Designing a minibinder against a Bacteroides CoA-binding protein

The target, a CoA-binding protein from Bacteroides sp., or possibly one domain of it: MGKMLVLGAAENPDRYSCKAVKALDRNSYDVVAVGFRPGFIKHIEILDGMPELEDVDTVLLYMGEKKQTEFYDYIIGLKPRRVIFNPGAENPELLEILKKKGIQVVKDCALIMINTDSF

The starting binder, 94 residues long: NEKAERAINKIQEAKRDFENGKLSKEEMREYAFQIKDLLKGYFGGGSREEAVAEMMLTEMIFDLVDNFDTMGPETFISKLDFMINFLRDFAANQ

The two are predicted to dock like this:
């Protein structure tokens, strides 16, 4: 099973990105957290920048469309099977680009998907 | 509803063990996975409202595991009671 990349991860437990990292971890997914502030979510370090990753299955977006712009080439280059636009991360421009490249796009709350076994 | 009662009963078991000083963090984690499965059994395949409820209660139960060593006992019990009451209210409105 490939990696689950959370872009926009935050250490604050009230943030849905933090909850998603925890939910992925407890369900035995291989989760990588990338965010804008250093920290840890349980044992998982929040990485900075655009780390080189192989075998990324799903990218979970937890940042607004303005922040997403600089990550377009990074996300496309990862060649994920799927990109999930969580609430607040909606981005019609990136969504259309990903669809044209054959990448599955989902507009939904990943936490609901994980906790209801629809992930 | 029988499935809602099974989830409630499992939460009450965890509460009883906690009140009797018999609950470890590892045992709470075991309870959390059992309760998660029972919540799926009750809410699964349902409406969007049921999916949101399932997600919310699942997150609450695992927050109890994650904060087991730092959460005050009154807060721990209060959260278990909230989940029990939520399930009872949800089932009553079916």
């Amino acid at each position: 099973m490939g990696k689950m990349l959370v872009l926009g991860a935050a250490e604050n437990p009230d943030r849905y990105s933090c909850k998603a990292v925890k939910a992925l971890d407890r369900n035995s997914y291989d989760v990588v957290a990338v965010g804008f502030r250093p920290g840890f979510i349980k044992h998982i370090e929040i990485l900075d920048g655009m780390p080189e990753l192989e075998d990324v299955d799903t990218v979970l977006l937890y940042m607004g469309e303005k922040k997403q712009t600089e990550f377009y080439d990074y996300i496309i280059g990862l060649k994920p099977r799927r990109v999930i636009f969580n609430p607040g991360a909606e981005n019609p421009e990136l969504l259309e680009i990903l669809k044209k490249k054959g990448i599955q796009v989902v507009k939904d709350c990943a936490l609901i998907m994980i906790n209801t076994d629809s992930f | 509803n029988e499935k809602a009662e099974r989830a409630i009963n499992k939460i009450q078991e965890a509460k009883r063990d906690f009140e009797n000083g018999k609950l470890s963090k590892e045992e709470m984690r075991e309870y959390a996975f059992q309760i998660k499965d029972l919540l799926k059994g009750y809410f699964g395949g349902g409406s969007r409202e049921e999916a949101v409820a399932e997600m919310m209660l699942t997150e609450m139960i695992f927050d109890l595991v994650d904060n087991f060593d730092t959460m005050g006992p009154e807060t721990f019990i209060s959260k278990l009671d909230f989940m029990i009451n939520f399930l009872r209210d949800f089932a009553a409105n079916q």

The site on the target includes Lys19, Lys22, Ala23, Arg26, Asn27, Leu111, Ile112, Ile114, Asn115 and Thr116 in helices, and Lys42, Asp108, Cys109 and Asp117 in loops. The binder faces it with its second and third helices. Every structure and outcome here comes from computation, not measurement. Each step makes one swap in the current lead, the best design so far.

Step 1. Q: Binder Lys40, in helix 2, rests against target Asp117 and forms a salt bridge with it. Does K40I make the predicted association less stable?

A: Yes, far less stable, and the starting design stays. The variant has no reliable placement on the target. Isoleucine cannot pair with a carboxylate, so the lost charge is the likely cause.

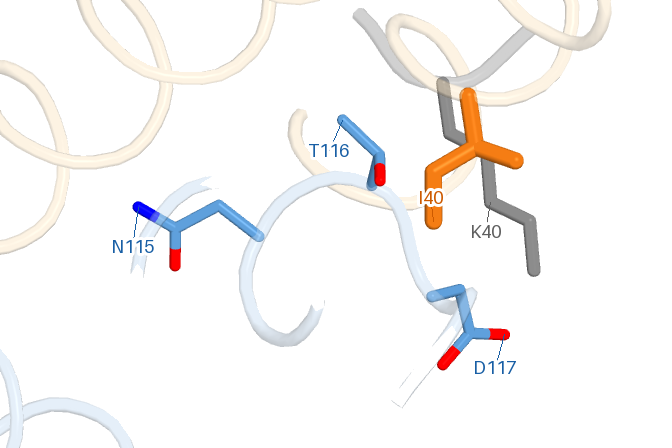
K40I near target Asn115, Thr116 and Asp117, with the old side chain gray, the new one orange and target residues blue. The close-ups each come from a single predicted structure, whose polar contacts are dashed; the text follows the consensus of the predictions, so the two can differ.

Step 2. Q: Binder Met55, in helix 3, lies against target Leu111, Ile112 and Asn115. Does M55F make the modelled binder stickier?

A: No, it is predicted to be much less sticky, and the swap is dropped. No convincing complex emerges. Both residues are hydrophobic, but a rigid ring may not fit where flexible methionine does.

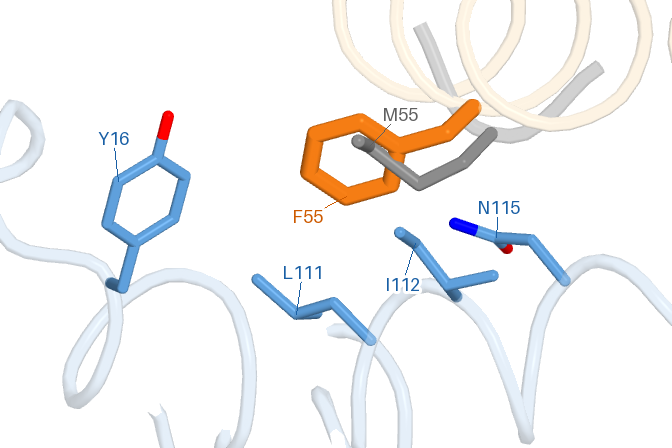
M55F with target Tyr16, Leu111, Ile112 and Asn115.

Step 3. Q: Binder Arg48, in helix 3, forms a salt bridge with target Asp108. Which direction does predicted binding move with R48F?

A: Steeply downward, so arginine stays. The binder's position becomes uncertain. Phenylalanine offers bulk but neither charge nor hydrogen bonds, which probably leaves Asp108 without a partner.

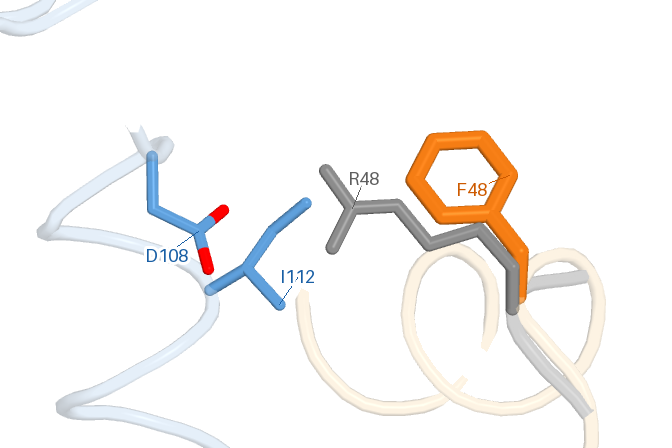
R48F with target Asp108 and Ile112.

Step 4. Q: Binder Asp66, in helix 3, makes a salt bridge to target Lys42. With D66N, does the modelled binder hold on any differently?

A: Yes, its predicted hold is far weaker, and the swap is discarded. The model settles on no trustworthy arrangement. Asparagine keeps nearly the same shape, which points to the negative charge as what matters.

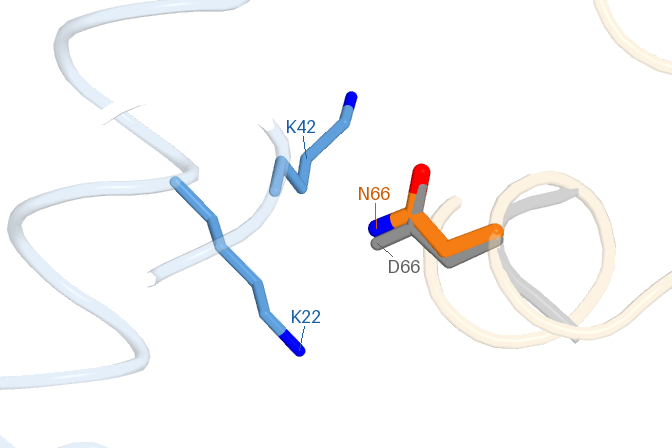
D66N, overlaid on the earlier design's pose, with target Lys22 and Lys42.

Step 5. Q: Binder Phe33, in helix 2, only grazes target Arg26. Is F33L predicted to gain affinity?

A: No, computed affinity falls sharply, and phenylalanine remains. The variant cannot be placed with confidence. So light a contact hardly explains the loss, though the ring may also support the binder's own helix packing.

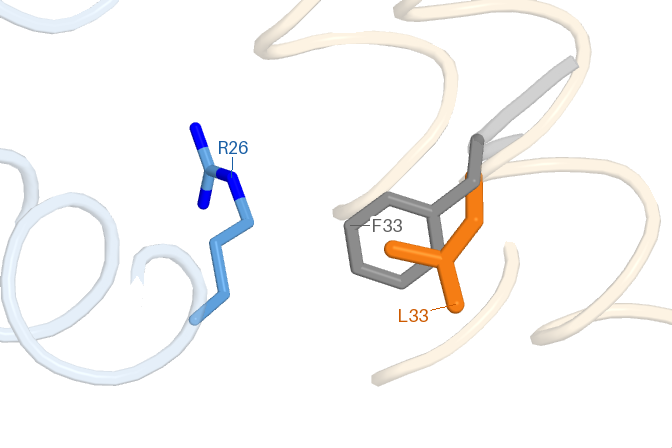
F33L beside target Arg26.

Step 6. Q: Binder Asp89, in helix 4, has no lasting contact with the target. Would the modelled binder hold on more firmly with D89K?

A: Yes, it is predicted to hold more firmly, and this variant becomes the current lead. Lys89 makes no lasting contact either, so contacts do not explain the gain. Reversing the charge might act indirectly on this acid-rich binder.

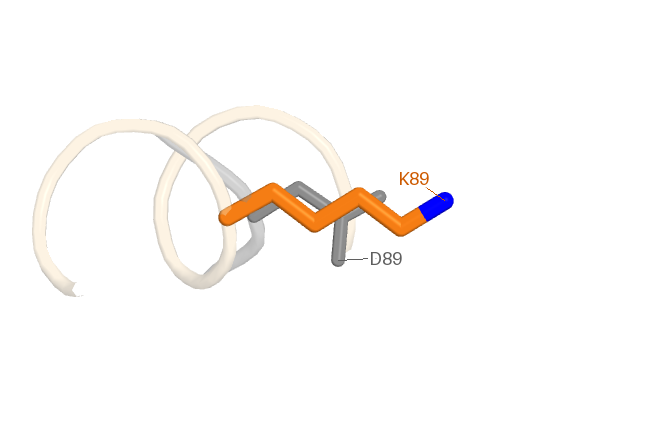
D89K, with no target residue near enough to draw.

Step 7. Q: Back at binder Asp66, the salt-bridge partner of target Lys42, does D66S make the predicted association less stable?

A: Yes, much less stable, and the current lead stands. Again no dependable binding mode appears. Serine and asparagine are both polar but neutral, which strengthens the inference that Lys42 needs an opposite charge.

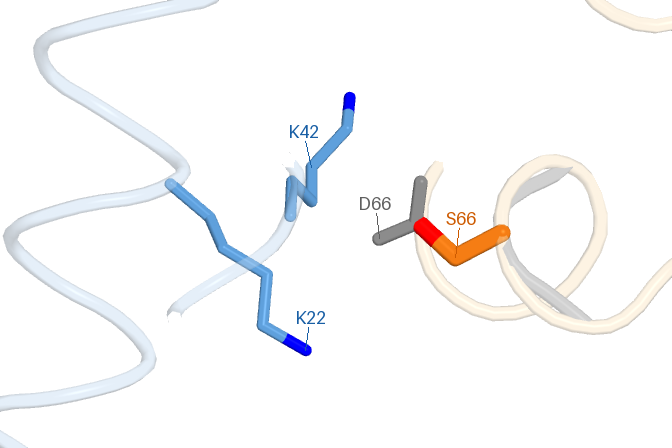
D66S, superimposed on the earlier design's pose, with target Lys22 and Lys42.

Step 8. Q: Binder Lys36, in helix 2, also forms a salt bridge with target Asp117. Does K36L make the modelled binder stickier?

A: No, far less sticky in the prediction, so lysine is retained. How the variant would sit on the target is unresolved. Together with step 1, this suggests that neither lysine can cover for the other at Asp117.

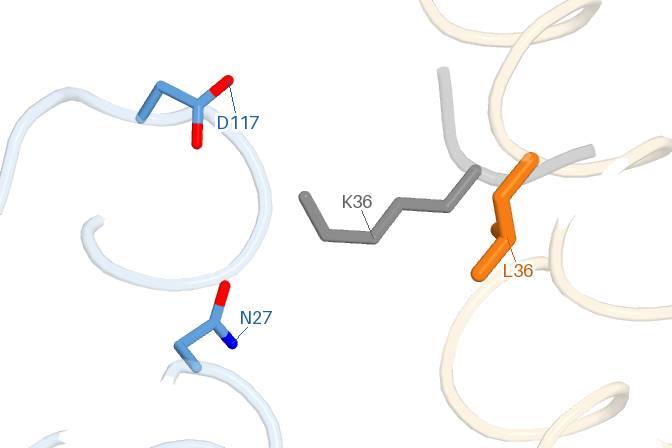
K36L with target Asn27 and Asp117.

Step 9. Q: Binder Thr58, in helix 3, sits against target Asn115. Which way does predicted binding move with T58V?

A: Strongly upward, and T58V joins D89K in the current lead. Val58 still sits against Asn115, so the list of contacts does not explain the gain. Valine keeps threonine's branched shape with a methyl in place of the hydroxyl. It may be easier to bury, and it suits a helix somewhat better.

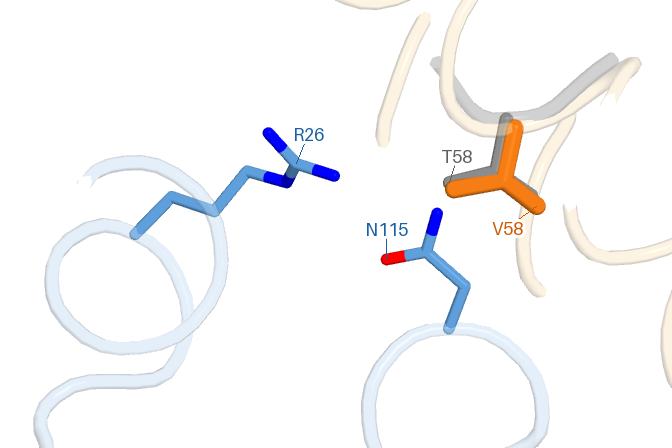
T58V with target Arg26 and Asn115.

Step 10. Q: Binder Phe62, in helix 3, leans on target Arg26. With F62V, does the modelled binder hold on any differently?

A: Yes, it loses much of its predicted hold, and the swap is rejected. No credible docking remains. An aromatic ring gives arginine a broad face to lie against, which short valine probably cannot supply.

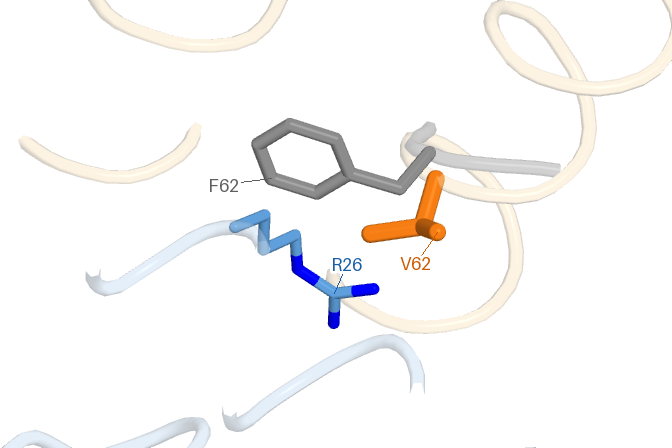
F62V, placed on the earlier design's pose, with target Arg26.

Step 11. Q: Binder Glu59, in helix 3, forms a salt bridge with target Arg26, touches Leu111 and hydrogen-bonds to Asn115. Is E59Q predicted to gain affinity?

A: No, expected affinity drops greatly, so glutamate stays. Gln59 loses those contacts and lies against target Lys19 instead. Since the size barely changes, the carboxylate seems to be what links Arg26 and Asn115.

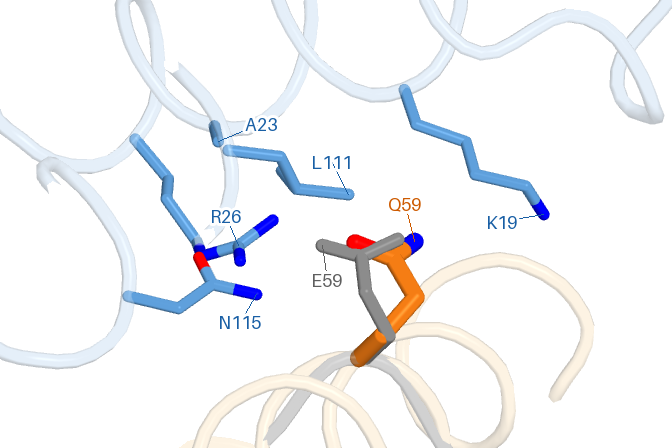
E59Q among target Lys19, Ala23, Arg26, Leu111 and Asn115.

Step 12. Q: In the current lead, binder Met55 touches target Leu111, Ile112 and Asn115, and its backbone hydrogen-bonds to Asn115. Would the modelled binder hold on more firmly with M55S?

A: Yes, the predicted hold is firmer, and M55S is carried forward. Ser55 gives up Leu111 but still touches Ile112 and hydrogen-bonds to Asn115. Set beside the phenylalanine result, this suggests a tight spot where a small polar residue lets the helix settle more comfortably.

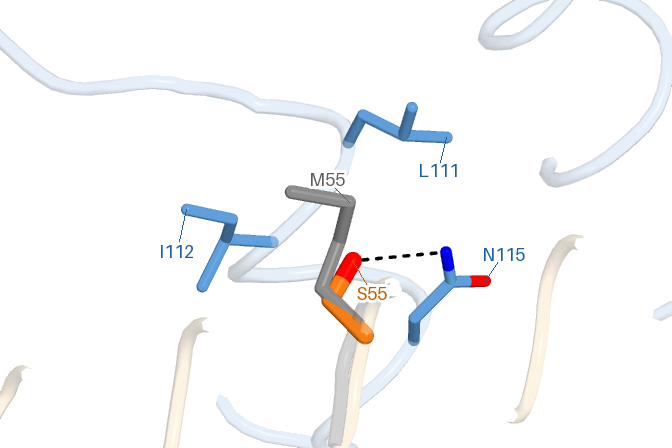
M55S with target Leu111, Ile112 and Asn115.

Step 13. Q: Binder Lys36 now rests on target Asn115 as well as pairing with Asp117. Does K36I make the predicted association less stable?

A: Yes, less stable, and the current lead is unchanged. Ile36 has no persistent target contact. Like leucine, it lacks lysine's reach and charge, the likely reason both fare worse. The drop is milder than leucine's, but the two swaps start from different leads.

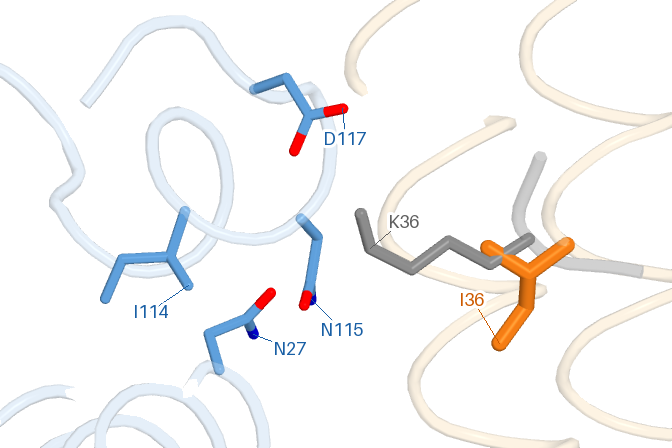
K36I with target Asn27, Ile114, Asn115 and Asp117.

Step 14. Q: Binder Glu5, in helix 1, makes no regular contact with the target. Does E5Q make the modelled binder stickier?

A: No, it is predicted to be about equally sticky, and the swap is not adopted. Gln5 also stays clear of the target. The same chemical change that costs so much at position 59 seems harmless away from the interface.

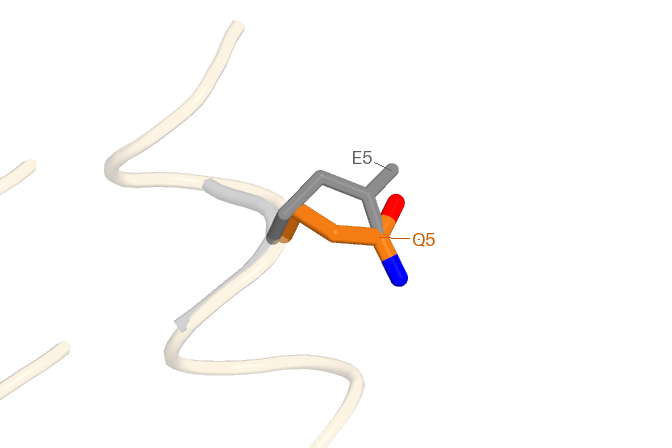
E5Q, with no target residue close enough to show.

Step 15. Q: Binder Glu59 still pairs with target Arg26, touches Leu111 and hydrogen-bonds to Asn115. Which direction does predicted binding move with E59V?

A: Downward, so Glu59 is kept. Val59 retains only the Leu111 contact, while binder Asp66 gains packing against target Lys42. As with glutamine, losing the salt bridge and hydrogen bond is the probable cause, and hydrophobic contact does not appear to make up for it.

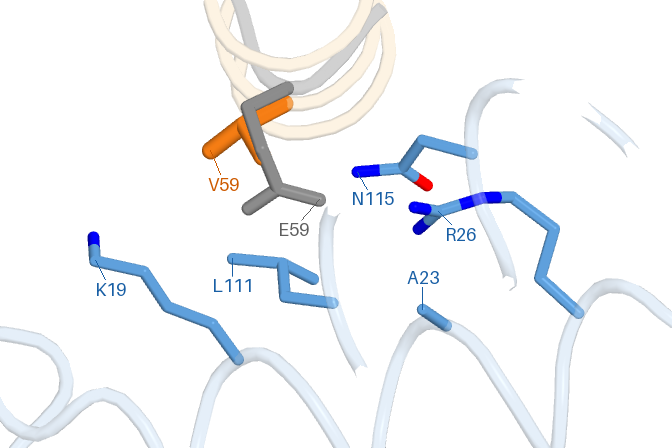
E59V among target Lys19, Ala23, Arg26, Leu111 and Asn115.

Step 16. Q: Binder Glu54, in helix 3, lies against target Thr116. With E54Q, does the modelled binder hold on any differently?

A: Not really; the prediction is much as before, and the current lead stays. Gln54 lies against Thr116 too. This glutamate has no salt bridge to the target, so its shape probably matters more than its charge.

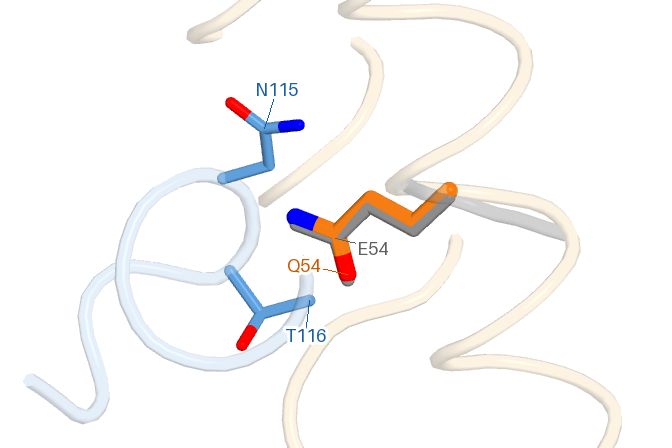
E54Q with target Asn115 and Thr116.

Step 17. Q: Binder Arg29, in helix 2, sits close to target Lys42, another positive charge. Is R29S predicted to gain affinity?

A: No, computed affinity is essentially unchanged, and arginine remains. Ser29 has no stable target contact. The like-charge pairing is gone, but it may have cost little, since long, flexible side chains can turn apart.

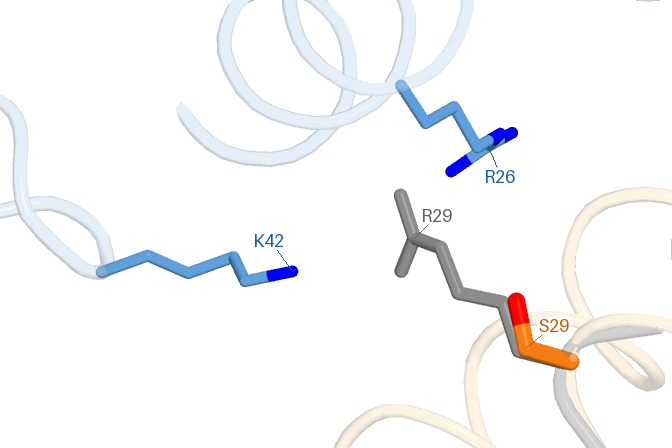
R29S with target Arg26 and Lys42.

The best design overall comes from step 12 and carries M55S+T58V+D89K. It is predicted to bind far better than the start, with a confidently modelled interface.

Its sequence: NEKAERAINKIQEAKRDFENGKLSKEEMREYAFQIKDLLKGYFGGGSREEAVAESMLVEMIFDLVDNFDTMGPETFISKLDFMINFLRKFAANQ

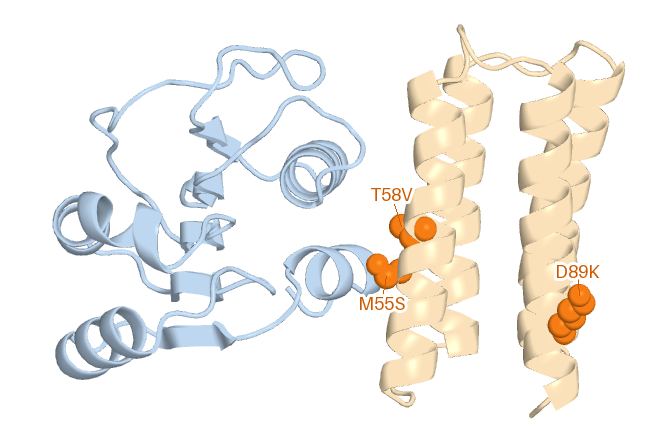
The whole final complex, with the target pale blue, the binder pale orange and the side chains that differ from the start as orange spheres.

So what does this target want? The predictions favor matched charges across the site: binder Lys36 and Lys40 for target Asp117, binder Arg48 for target Asp108, binder Glu59 for target Arg26 and Asn115, and binder Asp66 for target Lys42. Every neutral replacement tried at these positions lowers predicted binding, even the closely shaped amides at 59 and 66.

Around target Ile112 and Asn115, the predictions favor compact binder side chains: a small polar serine at 55 and a nonpolar valine at 58. They also favor keeping binder Phe33 and Phe62 by target Arg26. Binder position 54 accepts glutamate or glutamine, the swaps at 5 and 29 make little difference, and Lys89 is favored for reasons the contacts do not reveal. The changes to avoid, by these predictions, are breaking a salt bridge with the target, replacing either aromatic ring with a smaller aliphatic side chain, and putting a bulky ring at 55.